# Mutations in a nanobody against a Balneolaceae UPF0310 protein

A helical tryptophan, flanked by basic residues, marked the binding site on the target, UPF0310 protein FH748_06585 from Balneolaceae. The binder was a 117-residue nanobody, numbered here sequentially rather than by an antibody scheme. All structures and binding effects below were computed, and none is an experimental measurement.

Target sequence: MNYWIIVASKDHMQDAKAGGFCQACHGKRWPLAKMNTGDGILFYSSKEKFSSGKSYQKFTAIGFVEDRVVYQPKINSDFNPYRRDIDFLDCEEVKIHPLLKKLHFVDNVNKWGYKLMNGFLEIDKHDFELIKSKMLTVH

Starting nanobody: QVQLVESGGGLVQSGDSLRLSCTASGRIFRLAFMGWYRQAPGKRRELVADIFIDGTTEYADSVKGRFTISRDNTKDTVYLQMNSLKPEDTAVYYCNAYEGFGEADYWGKGTQVTVSS

Backbone model:
Amino acid sequence: MNYWIIVASKDHMQDAKAGGFCQACHGKRWPLAKMNTGDGILFYSSKEKFSSGKSYQKFTAIGFVEDRVVYQPKINSDFNPYRRDIDFLDCEEVKIHPLLKKLHFVDNVNKWGYKLMNGFLEIDKHDFELIKSKMLTVH
Amino acid sequence: QVQLVESGGGLVQSGDSLRLSCTASGRIFRLAFMGWYRQAPGKRRELVADIFIDGTTEYADSVKGRFTISRDNTKDTVYLQMNSLKPEDTAVYYCNAYEGFGEADYWGKGTQVTVSS
Repeated sequence: MNYWIIVASKDHMQDAKAGGFCQACHGKRWPLAKMNTGDGILFYSSKEKFSSGKSYQKFTAIGFVEDRVVYQPKINSDFNPYRRDIDFLDCEEVKIHPLLKKLHFVDNVNKWGYKLMNGFLEIDKHDFELIKSKMLTVH
Repeated sequence: QVQLVESGGGLVQSGDSLRLSCTASGRIFRLAFMGWYRQAPGKRRELVADIFIDGTTEYADSVKGRFTISRDNTKDTVYLQMNSLKPEDTAVYYCNAYEGFGEADYWGKGTQVTVSS
């Protein structure tokens, strides 16, 4: 089982969650093709709205890749993104900052966003379970 | 804002080669993907080739072995070497770039490639 972070604005993530799918890097195939059924997916939102410059910096969704290969829906002649179906969990949002020193993918706390700049990142089980534990906290 | 400018399109004969280039300019942090899509009349836009910042490539099956994508990260430029061109390759070719910081997706205005039989 592999574990991944997809970077998406919260509003784009909410659209994807409503549709039961994910897209990566504005519809690229290659990142989704690397995922296997049952892989863990975290969504990180650097901003709340795609058109806004205002920082959000939270993990906003979590789920697992469903048993369907990468597909490309026919939407229109100009935009046909690749998708992967996701079993989304009910969760709370979690700020990334309190976790930075505990996350293995963060080599340097002062440059913590560097690996997320690619929009798509593989992480280890430790980091996935740590973030998941905070997102699934029982009150 | 980032702008993409394509060059190298034109009219050629079947079997010829062309080299497309696309340069990104403006406020650039990190282009995770650069690539080429094409759209023929009456068809949807399709991926031709894509290249990730680490050099990993993906090609459409219809162009494998004939087309080669490469990028120069120091110039924010992507190239498409198109060999053994066929009439079926006739399309408008669009440069595309994705910047993960800010989740920005950019498109060029396109360059026409026409391959006569």

In the starting model, the nanobody's Phe33, Phe52, Thr56 and Glu58 gathered around that tryptophan, target Trp30, while its Tyr37, Asp50 and Asn96 made polar contacts with target Lys28. CDR3 stretched across target His26, Lys47 and Met117. Each trial mutated the running best, initially this design, and was compared with it.

## Trial 1: p.Ile53Thr + p.Gly102Ser

These mutations, in CDR2 and CDR3, left predicted binding essentially unchanged. Ile53 had only grazed target Asn118, whereas threonine lay against it and formed a hydrogen bond. Ser102 kept the backbone hydrogen bond that glycine had made to target Lys47. The pose shifted, adding contacts elsewhere but separating nanobody Arg30 from target Tyr114 and Met117, so gains and losses may have cancelled. The starting design was retained.

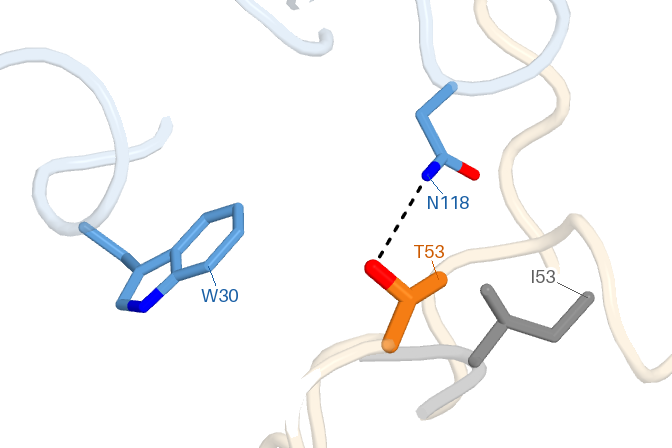
Close-up of p.Ile53Thr with target Trp30 and Asn118, showing the old side chain in gray, the new one in orange and target residues in blue. These views use one predicted model apiece and draw its polar contacts as dashes; a bond that most other predictions lack is treated as absent in the text.

## Trial 2: p.Glu58Asp + p.Asp105Glu

This pair was predicted to be severely damaging. Glu58 in CDR2 had rested on target Trp30 and formed a salt bridge with target Arg29, and Asp105 in CDR3 had touched target His26. The variant could not be placed reliably on the target. Both mutations preserved charge but altered reach, so a shorter acid at 58 may have fallen short of its partners, although neither was tested alone. Both were discarded.

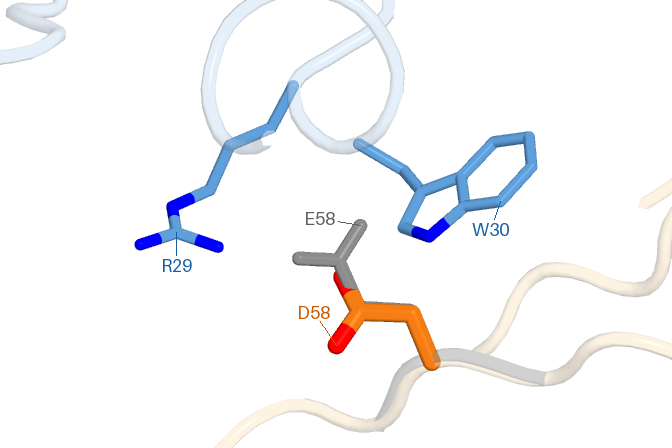
p.Glu58Asp with target Arg29 and Trp30, the variant laid onto the earlier design's pose.

## Trial 3: p.Gly102Glu

With this single CDR3 mutation, the nanobody was predicted to bind more tightly. Glu102 preserved the backbone hydrogen bond to target Lys47, and neighbouring Glu103 gained a hydrogen bond to target Ser46. No salt bridge appeared in this model, but an acid near the lysine was plausibly favorable, and replacing glycine may have steadied the loop. The variant became the running best.

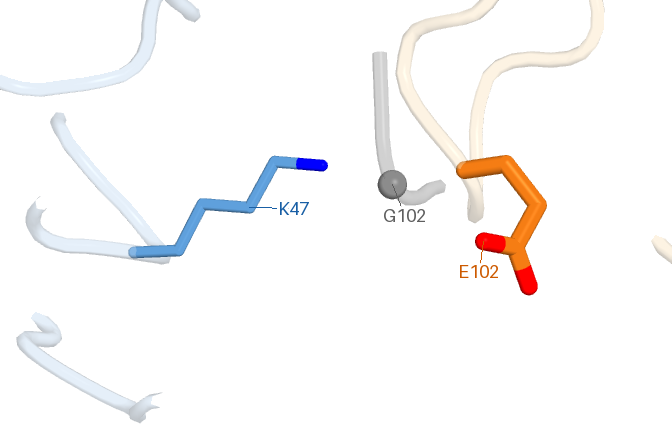
p.Gly102Glu beside target Lys47.

## Trial 4: p.Ile53Thr + p.Glu58Phe + p.Glu103Tyr

The predicted effect was strongly negative, and no dependable binding arrangement emerged. In CDR2, Ile53 had contributed little, but Glu58 had paired with target Arg29. In CDR3, Glu103 had hydrogen-bonded to target Ser46 and the backbone of Ser9. Replacing two well-connected acids with bulky rings was the likelier cause, since Thr53 had been part of a neutral pair in trial 1. None was kept.

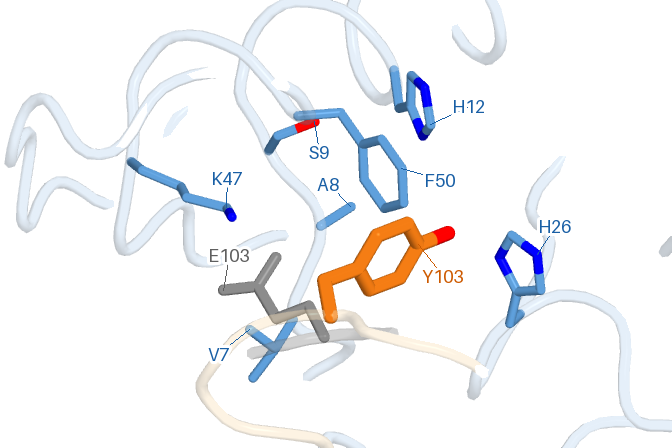
p.Glu103Tyr among target Val7, Ala8, Ser9, His12, His26, Lys47 and Phe50.

## Trial 5: p.Phe33Tyr

Alone, this CDR1 mutation was predicted to weaken binding drastically. Phe33 had nestled among target Cys25, Lys28, Trp30, Pro31 and Phe120, while the tyrosine variant yielded no credible complex. Such close surroundings probably left no room for an added hydroxyl. The running best was unchanged.

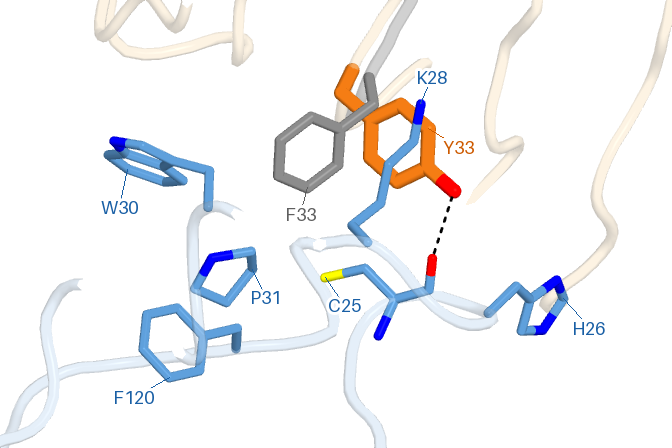
p.Phe33Tyr among target Cys25, His26, Lys28, Trp30, Pro31 and Phe120.

## Trial 6: p.Tyr98Trp + p.Asp105Asn

This CDR3 variant was predicted to bind more weakly. Trp98 kept tyrosine's contacts with target Cys25 and His26 and also reached Gly119, while Asn105 still touched target His26. However, framework Arg45 lost its backbone hydrogen bond with target Ser77. Either the larger ring or the missing charge could have outweighed the added contact. The pair was dropped.

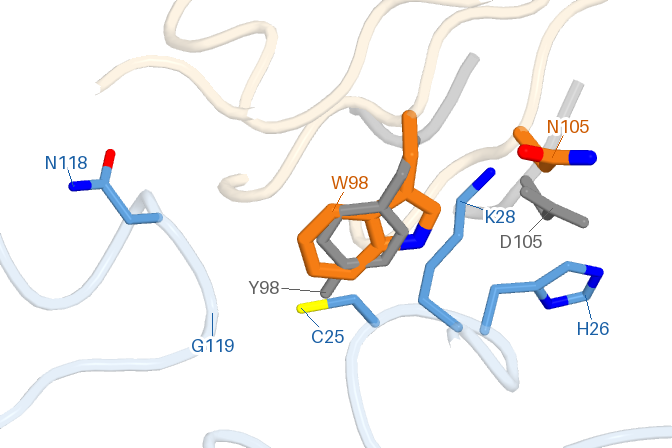
p.Tyr98Trp + p.Asp105Asn with target Cys25, His26, Lys28, Asn118 and Gly119.

## Trial 7: p.Phe101Tyr + p.Asp105Glu

Together these CDR3 mutations had a large negative predicted effect. Phe101 had touched only target Met117, whereas tyrosine also reached Cys25, His26, Asn118 and Gly119, hydrogen-bonding to the Asn118 backbone. Glu105 stayed against target His26. The pose shifted, and the nanobody's Arg30, Arg45 and Glu58 lost contacts with target Tyr114, Ser77 and Arg29, respectively. The local gain apparently came at the expense of the wider interface, and neither mutation was retained.

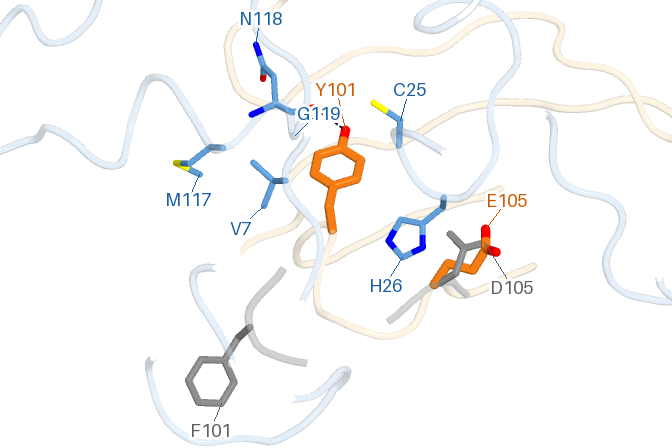
p.Phe101Tyr + p.Asp105Glu with target Val7, Cys25, His26, Met117, Asn118 and Gly119, the old binder laid onto the new pose.

## Trial 8: p.Phe33Trp + p.Phe52Val + p.Gly100Ile

These mutations, one per CDR, were predicted to be highly damaging and left the binding mode unresolved. Phe33 and Phe52 had both lain against target Trp30 and Phe120, while Gly100 had skimmed target Met117. Enlarging position 33 may have caused crowding, as suspected for tyrosine, and valine removed a ring from the same cluster. Their contributions could not be separated, and all were set aside.

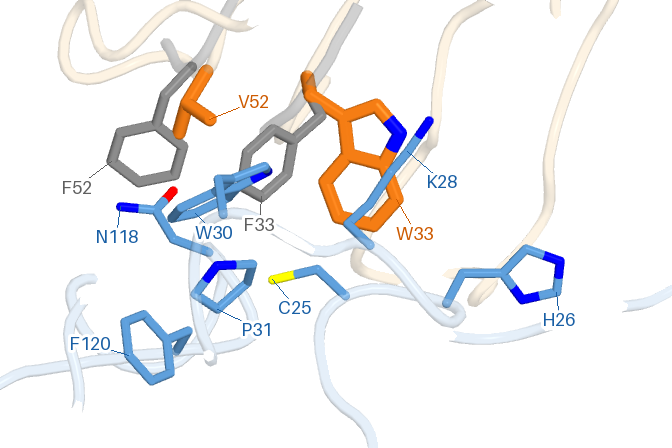
p.Phe33Trp + p.Phe52Val with target Cys25, His26, Lys28, Trp30, Pro31, Asn118 and Phe120.

## Trial 9: p.Phe52Tyr + p.Asp54Leu + p.Gly100Val

This combination was predicted to be advantageous. In CDR2, Tyr52 kept phenylalanine's contacts with target Trp30 and Asn118, exchanged Phe120 for Cys25, and added a hydrogen bond to Trp30. Asp54 had lacked a stable partner, but leucine settled against target Tyr114, Lys115 and Asn118, its backbone hydrogen-bonding to the last. In CDR3, Val100 met target Val7, Met117 and Gly119, where glycine had offered almost nothing.

The pose shifted: nanobody Arg30 lost contacts, while Leu31 and Ile53 reached target Met117 and framework Leu47 reached target Lys28. Better burial of nonpolar surface probably helped, although no mutation could be credited individually. All three entered the running best.

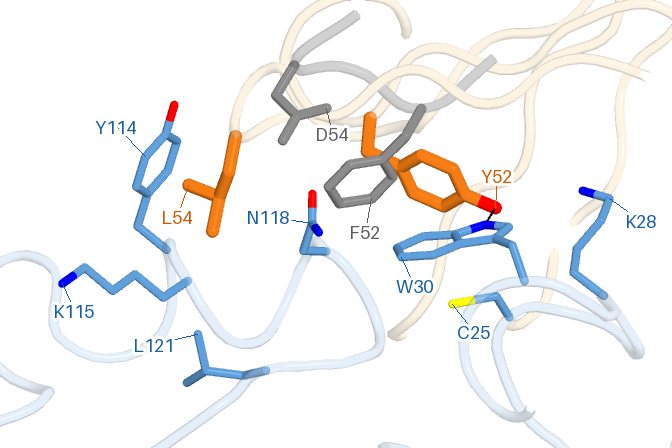
p.Phe52Tyr + p.Asp54Leu with target Cys25, Lys28, Trp30, Tyr114, Lys115, Asn118 and Leu121.

## Trial 10: p.Glu102Leu

Predicted binding became far weaker with this CDR3 mutation. In the shifted pose, Glu102 had formed a salt bridge with target Lys47. Leucine could not replace that interaction, and no convincing complex was obtained, suggesting that the position needed polarity rather than hydrophobic bulk. Glu102 stayed.

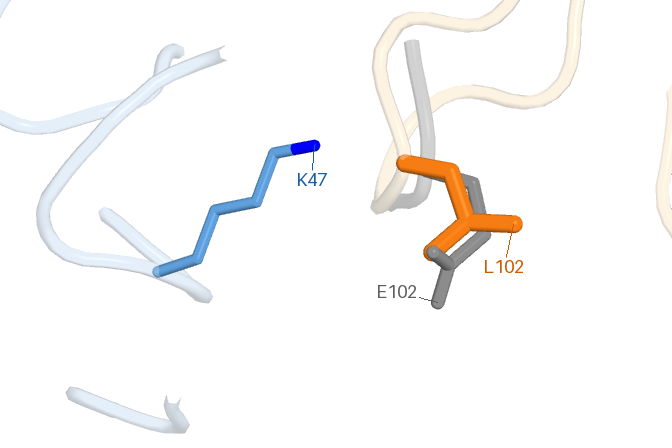
p.Glu102Leu beside target Lys47.

## Trial 11: p.Phe101Tyr + p.Glu103Leu

The predicted effect of this CDR3 pair was sharply negative, with the variant's placement left uncertain. Phe101 had by then lodged among target Val7, Ser46, Gly113, Leu116 and Met117, and Glu103 had hydrogen-bonded to target Ser9 and His12. A hydroxyl may have suited the largely nonpolar niche poorly, and a leucine side chain could not make those hydrogen bonds. Neither mutation was carried forward.

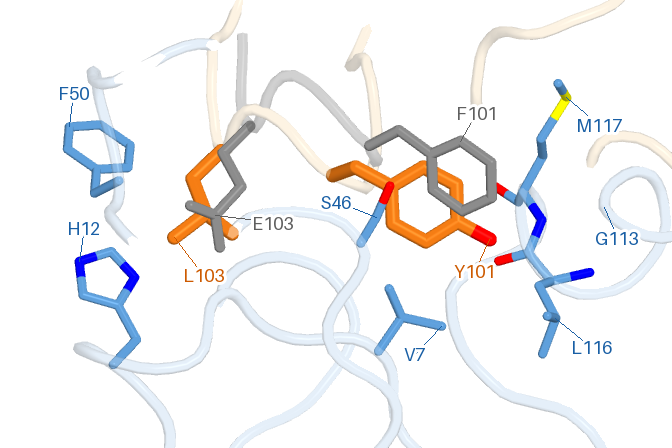
p.Phe101Tyr + p.Glu103Leu with target Val7, His12, Ser46, Phe50, Gly113, Leu116 and Met117, the variant laid onto the earlier design's pose.

## Trial 12: p.Phe33Asn + p.Asp105Glu

This variant was predicted to bind more tightly. Since the shift in trial 9, Phe33 in CDR1 had touched only target Cys25, and the smaller asparagine instead hydrogen-bonded to the backbone of target Asn118. In CDR3, the longer Glu105 turned a marginal contact with target His26 into a hydrogen bond. Both plausibly contributed. Glu105 had also appeared in two damaging pairs, so its effect either depended on context or had been masked. This became the running best.

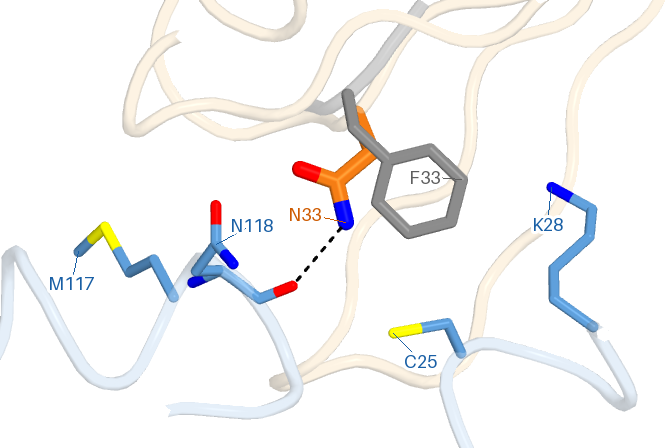
p.Phe33Asn with target Cys25, Lys28, Met117 and Asn118.

## Trial 13: p.Asn33Gln + p.Phe101Pro

These mutations were predicted to be very damaging. In CDR1, the longer Gln33 lost the hydrogen bond to target Asn118 and only brushed Lys28. In CDR3, Phe101 had contacted target Val7, Tyr44, Ser46, Leu116 and Met117, whereas proline scarcely reached Ser46 and Lys47. Nanobody Leu31, Leu47 and Ile53 also lost contacts. Two anchors seemed to have been removed at once, and the pair was rejected.

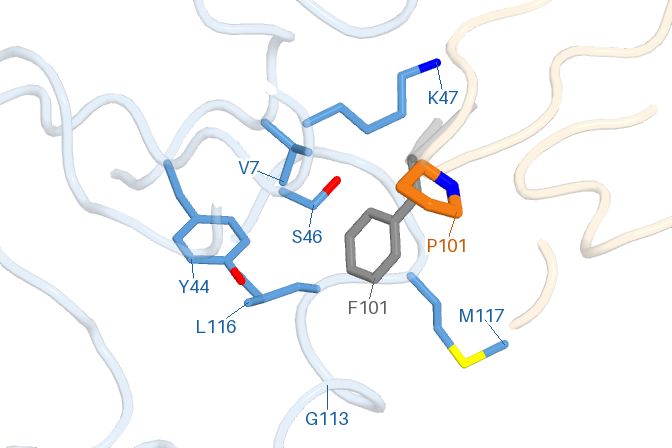
p.Phe101Pro among target Val7, Tyr44, Ser46, Lys47, Gly113, Leu116 and Met117.

## Trial 14: p.Tyr98Ser

The nanobody was predicted to bind much more weakly with this CDR3 mutation. Tyr98 had leaned on target His26, but serine made only glancing contact with His26 and Lys28, and framework Leu47 parted from target Lys28. The ring probably both covered the histidine and supported the surrounding interface. Tyr98 was kept.

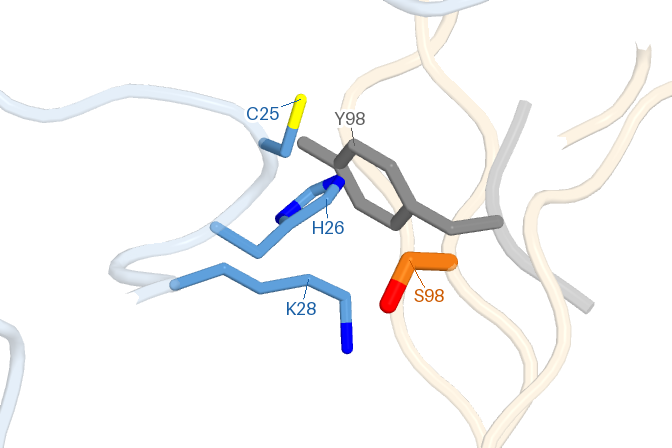
p.Tyr98Ser with target Cys25, His26 and Lys28.

## Trial 15: p.Glu102Lys

This CDR3 charge reversal had a negative predicted effect. The salt bridge with target Lys47 gave way to a backbone hydrogen bond. Nanobody Ile53 gained contact with target Asn118, but Leu31 and Val100 lost target Met117. Charge alone did not explain why the penalty was milder than for leucine; a flexible, polar side chain may have been easier to accommodate. The mutation was not adopted.

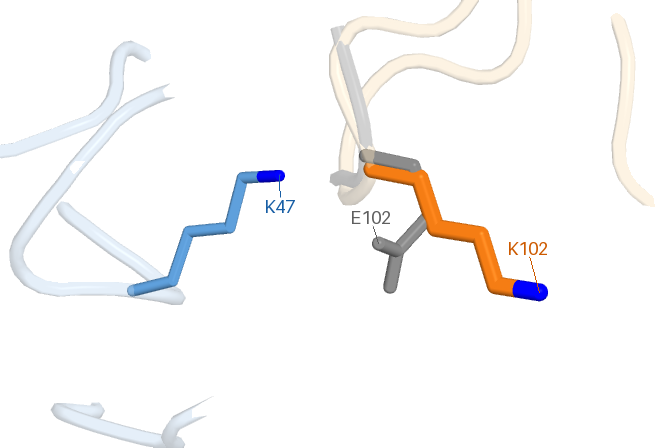
p.Glu102Lys beside target Lys47.

## The resulting design and the target's preferences

The best design overall came from trial 12 and carried p.Phe33Asn + p.Phe52Tyr + p.Asp54Leu + p.Gly100Val + p.Gly102Glu + p.Asp105Glu. It was predicted to bind far more tightly than the starting nanobody, with a confidently modelled interface.

Final nanobody: QVQLVESGGGLVQSGDSLRLSCTASGRIFRLANMGWYRQAPGKRRELVADIYILGTTEYADSVKGRFTISRDNTKDTVYLQMNSLKPEDTAVYYCNAYEVFEEAEYWGKGTQVTVSS

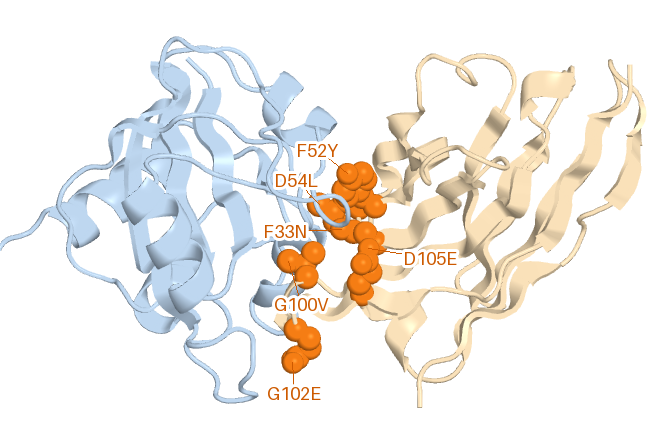
The whole final complex, with the target in pale blue, the binder in pale orange and side chains that differ from the start as orange spheres.

The predictions favored nonpolar cover for the target's Tyr114 to Met117 stretch and nearby Val7, supplied by the nanobody's Leu31, Ile53, Leu54, Val100 and Phe101. They also favored tyrosines at nanobody positions 52 and 98, against target Trp30 and His26. Target Asn118 served as a hydrogen-bonding hub for the short amide of nanobody Asn33 and the backbone at 53 and 54.

Acidic nanobody residues supplied the other main anchors: Asp50 for target Lys28, Glu58 for Lys34 (Arg29 in the earlier pose), Glu102 for Lys47, Glu103 for Ser9 and His12 despite nearby Asp11, and Glu105 for His26.

Single mutations argued against tyrosine at nanobody position 33 in the earlier pose, serine at 98, and leucine or lysine at 102. Evidence from combinations, and therefore less certain, also discouraged tryptophan or glutamine at 33, tryptophan at 98, and replacing Glu58, Phe101 or Glu103. Overall, the predictions favored side chains that filled unused space or reached a polar partner while preserving these anchors.